# Designing a minibinder against a Shewanella N-acetyltransferase

The target is an N-acetyltransferase from Shewanella.

Target sequence: MNRFPTLSSERLVLNETTADDAQAVFELFSDKRVTEYYDLDVFDSIGQALDLIEGDSRKALDNQMLRWAVREKSSEDYIGSYIGGCGINRFEPDRHVAVIGYEFSRAFWGKGYATEAITSVIEFAFSSSCPSTVNRIEAYTMMGNLASESLLLKLGFKAEGILREHSFWKGRYHDLTLFSLLKKDHIAQQ

Starting binder sequence: MITAEQLRELTPRQLLILFEGMMGRLLRIMARYRAWRRRSRGDSERRRRRVRRRFQERFRESYELLRMLALEIGSEEMLREVEKHDEDEFFRE

All structures and binding outcomes here come from computational prediction, and none has been measured in an experiment.

## The interface around target L50, D51 and E54

I17Y is predicted to stabilize the complex greatly. In the binder's second helix, I17 only grazes target A19 and L50, whereas tyrosine packs against both and reaches E54. Binder R13 also gains a salt bridge to target D51 and binder R25 meets target I79, although binder Q14 leaves target L50. The larger ring probably fills space that isoleucine leaves open. This variant becomes the running best.

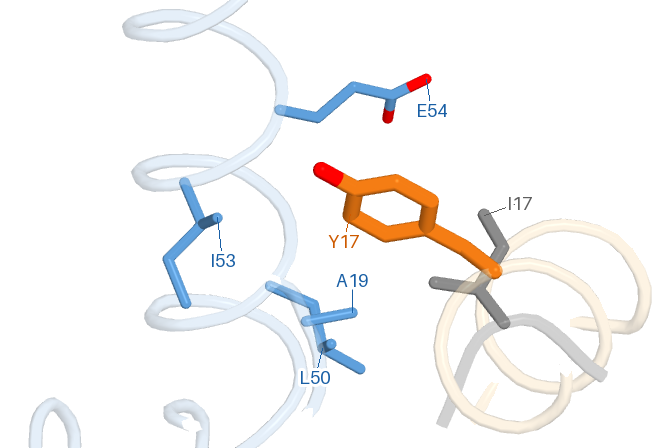
I17Y beside target A19, L50, I53 and E54, with the old side chain gray, the new one orange and target residues blue. In every panel, a dashed line is a polar contact in that particular model; a bond that most other predictions lack is treated as absent in the text.

R13D is expected to hurt badly. Binder R13, in the same helix, forms salt bridges with target D51 and E54, despite lying near the target's positive R58. With aspartate, the binder has no reliable predicted placement, plausibly because attraction to these acids turns into repulsion.

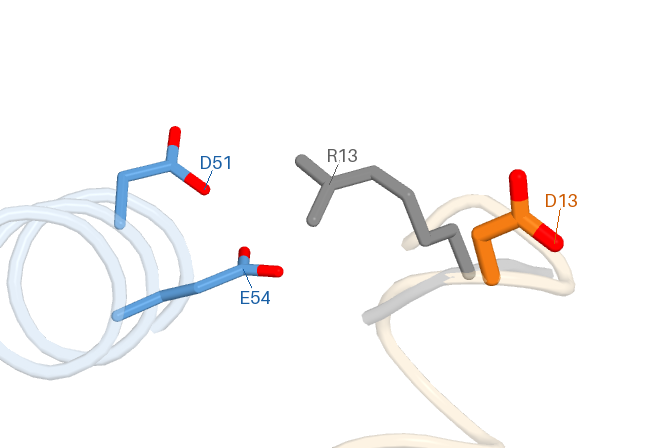
R13D near target D51 and E54, with the variant laid onto the earlier design's pose.

L18N+R32N+F55L is expected to be a much weaker binder than the running best. Binder L18 rests on target L50, while binder R32 and the third helix's F55 pack against target Y78, with R32 also hydrogen bonding to its backbone. The variant yields no dependable pose. Losing packing at both patches may be responsible, but the replacements cannot be judged separately.

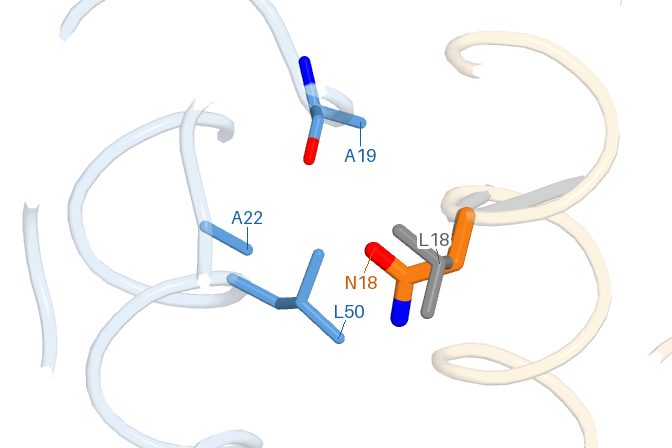
L18N near target A19, A22 and L50, with the variant laid onto the earlier design's pose.

Q14H+Y17L+R32E is predicted to destabilize the complex severely. Binder H14 keeps the hydrogen bond to target D51 and adds packing on G47 and L50. However, binder L17 retains only target E54, and binder E32 loses the grip on target Y78. Binder L10 and R25 also slip off target L50 and I79, respectively. These losses seem to outweigh the histidine's gains.

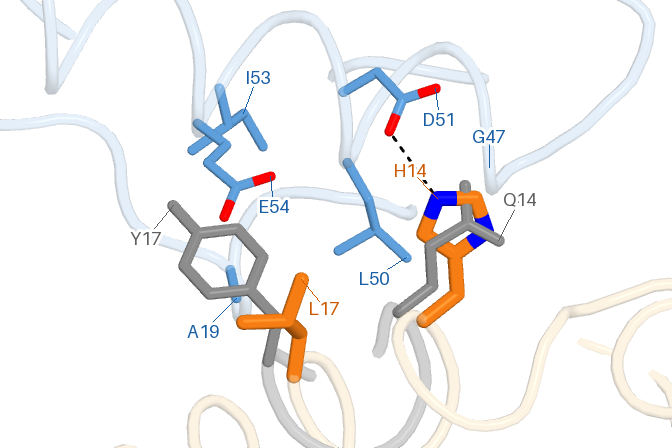
Y17L and Q14H with target A19, G47, L50, D51, I53 and E54.

Q14M+Y17F+F55H is also expected to hurt greatly. Binder F17 preserves the tyrosine's packing and adds target I53, but binder M14 trades the hydrogen bond to target D51 for contact with L50. Binder H55 leaves target Y78, and binder R25 loses its salt bridge to target D20 and its contact with I79. A well-packed ring at position 17 apparently cannot carry the interface alone.

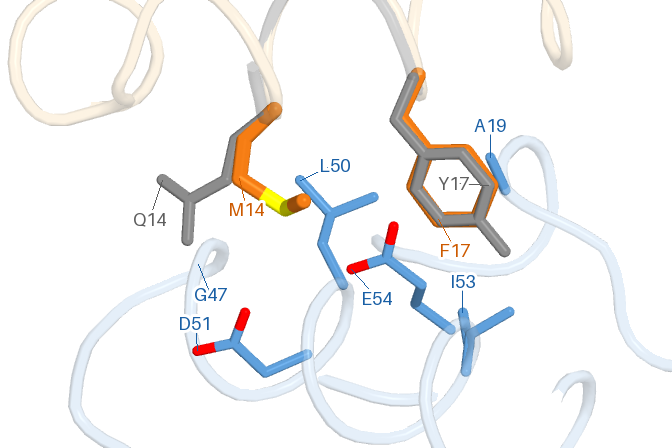
Y17F and Q14M with target A19, G47, L50, D51, I53 and E54.

## The margins and the surface around target D20 and E76

For E9F, the prediction is a weaker binder. E9, in the binder's first helix, just brushes target S45, and phenylalanine finds no lasting partner. Exposing a hydrophobic ring may carry a cost, but the contacts do not explain the decline.

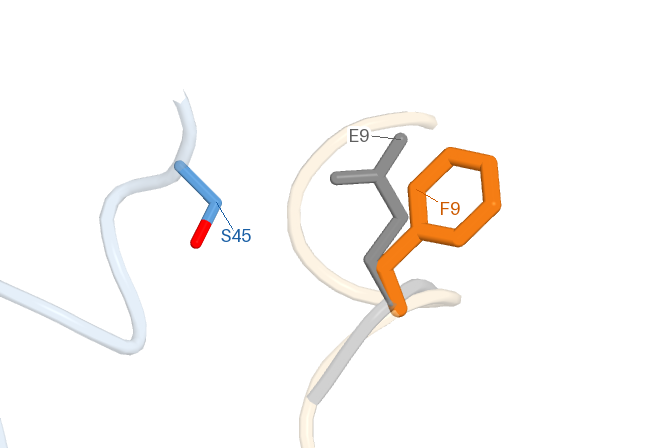
E9F near target S45.

R13D+R25L+V51N is predicted to destabilize the complex sharply. It removes the charges through which binder R13 pairs with target D51 and E54, and binder R25 with target D20. Binder V51, in the third helix, has only marginal contact with target E76. No convincing pose emerges, but since R13D does this by itself, little can be inferred about the other replacements.

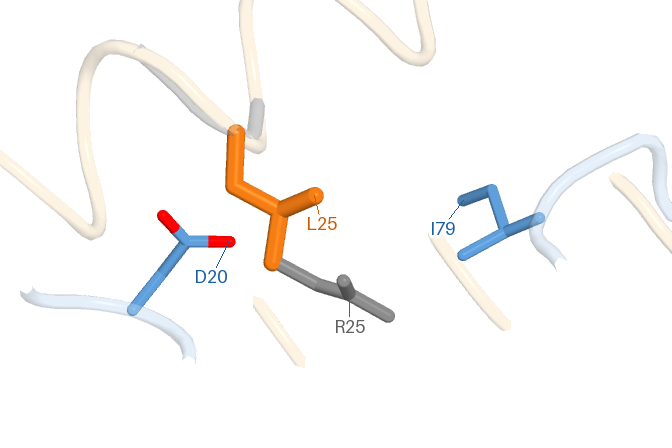
R25L near target D20 and I79, with the variant laid onto the earlier design's pose.

G21L is expected to hurt considerably. Binder G21, in the second helix, lightly touches target A19 and D20, and with leucine the complex cannot be placed reliably. Glycine probably lets the helix approach closely where a bulky side chain would collide.

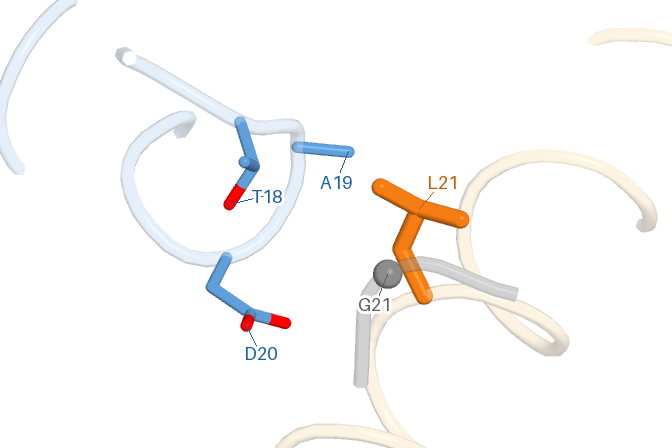
G21L beside target T18, A19 and D20.

R50A is predicted to leave stability about unchanged, and the running best stands. Binder R50, in the third helix, forms a salt bridge with target E76 that alanine cannot make. The pair appears dispensable, perhaps because water competes well for charges on an exposed loop.

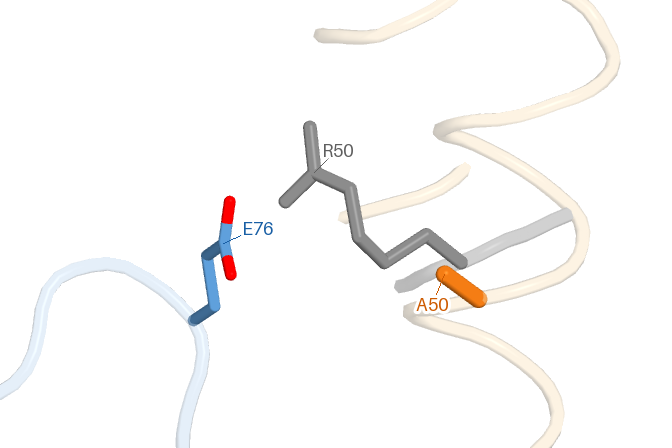
R50A near target E76.

M22F+L27G+R58I is expected to be a stronger binder. Binder F22 packs on target D20 as methionine does, and position 27 has no persistent target contact with either residue. Binder I58, in the third helix, only skims target I79, where arginine packs. Elsewhere, binder Q6 gains a hydrogen bond to target Q23. These contacts single out no replacement as the cause, and all three are carried forward in the new running best.

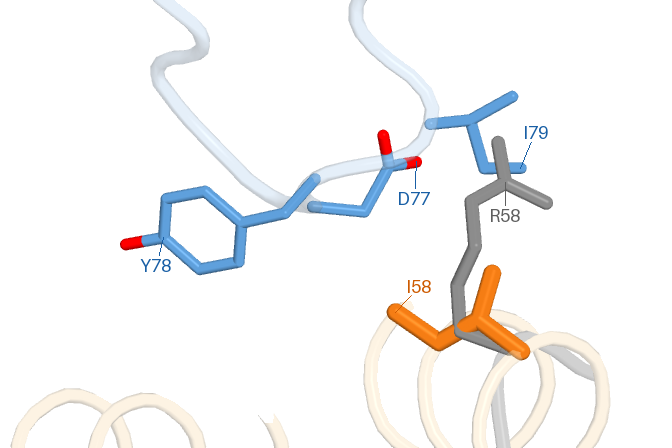
R58I beside target D77, Y78 and I79.

## The charged contacts and their hydrophobic neighbors

R13K+R25E+R47K is predicted to destabilize the complex greatly. Binder K13 keeps the salt bridge to target E54 but loses D51, and binder K47 gives up the arginine's bridge to target E76. Binder E25 puts a negative charge beside target D20, its former partner. Both that repulsion and lysine's narrower hydrogen-bonding reach could contribute.

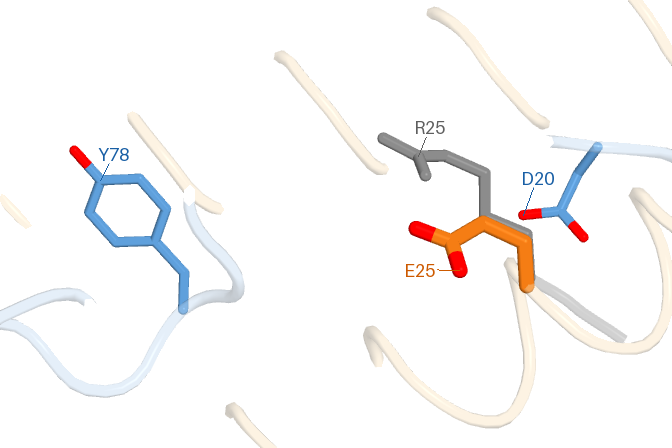
R25E with target D20 and Y78.

With L10E, the design is expected to be a far weaker binder. L10 sits in the loop before the binder's second helix and packs on target I46 and L50. Glutamate leaves no trustworthy pose, probably because a charge is costly to bury against these nonpolar side chains.

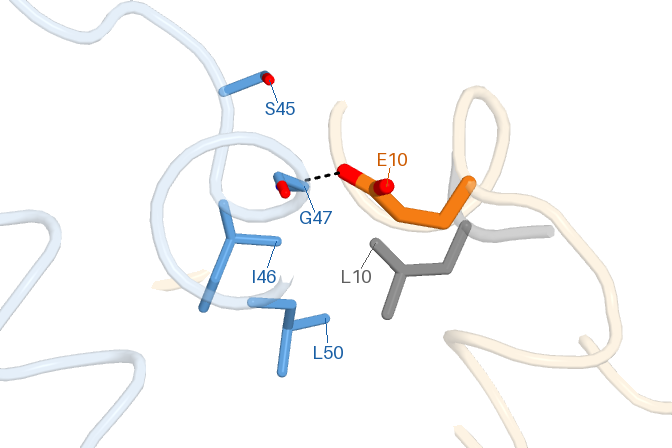
L10E near target S45, I46, G47 and L50.

R32E+R54E+I58R is expected to hurt. In the running best, binder R32 only grazes target Y78, and glutamate actually packs against it. Binder position 54 stays out of steady contact, and position 58 skims target I79 with either residue. The contacts leave the loss unexplained, though the added negative charge may suit this acidic surface poorly.

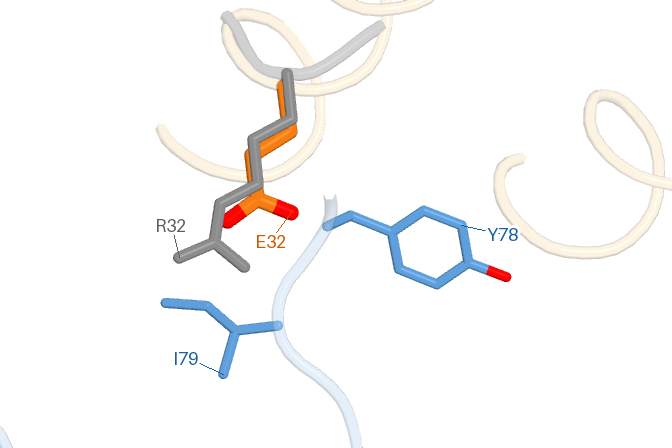
R32E beside target Y78 and I79.

L18Y+R25Y+R54A is predicted to destabilize the complex substantially. Binder Y18 extends the leucine's contact with target L50 to A19, A22 and I46, and binder Q14 gains packing on target G47. Binder Y25 still lies against target D20 but cannot form a salt bridge, and the hydrogen bond from binder Q6 to target Q23 disappears. Binder position 54 again has no steady partner. The wider packing may be crowded, or may fail to repay the lost polar interactions.

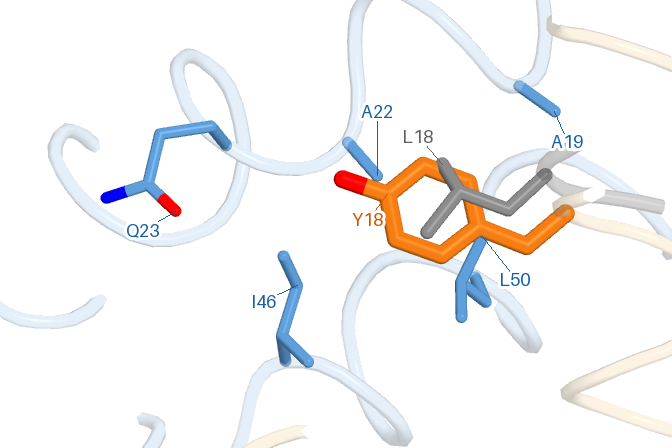
L18Y with target A19, A22, Q23, I46 and L50.

F22H+R28H+R50K is expected to be a weaker binder. Binder H22 still packs on target D20, but binder H28 loses the salt bridge to that residue, and binder K50 loses the one to target E76. Binder Y17 also parts from target I53. Because R50A changes little in an earlier design, positions 22 and 28 are the likelier sources of the decline.

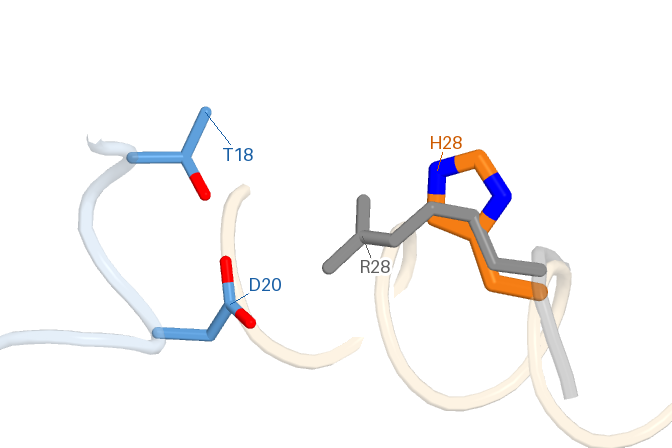
R28H near target T18 and D20.

## The interface as a whole

The best design overall carries I17Y+M22F+L27G+R58I and is predicted to bind far more strongly than the starting design.

Final binder sequence: MITAEQLRELTPRQLLYLFEGFMGRLGRIMARYRAWRRRSRGDSERRRRRVRRRFQEIFRESYELLRMLALEIGSEEMLREVEKHDEDEFFRE

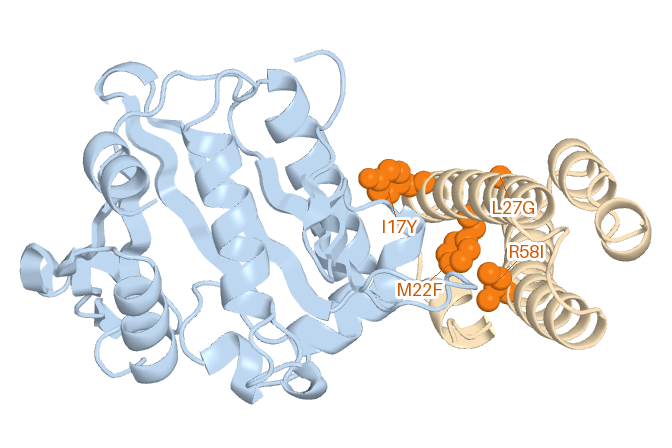
The whole final complex, with the target pale blue, the binder pale orange and side chains that differ from the start as orange spheres.

The predictions favor hydrophobic packing around target L50, bordered by positive charges. Single replacements support tyrosine at binder position 17, against target A19, L50, I53 and E54; leucine at 10, against I46 and L50; arginine at 13, facing D51 and E54; and glycine at 21, close to A19 and D20.

Combined replacements give less certain support for keeping binder R25 and R28 paired with target D20, and binder Q14 hydrogen bonded to target D51. The same applies to binder L18 on target L50, binder R47 at target E76, and binder F55 on target Y78. The salt bridge from binder R50 appears optional.

The predictions disfavor negative charges facing the target's acids or its hydrophobic patch, bulk at binder position 21, and an aromatic ring without a partner at position 9. They also caution against accepting extra packing at the expense of the polar contacts with target D20 and D51.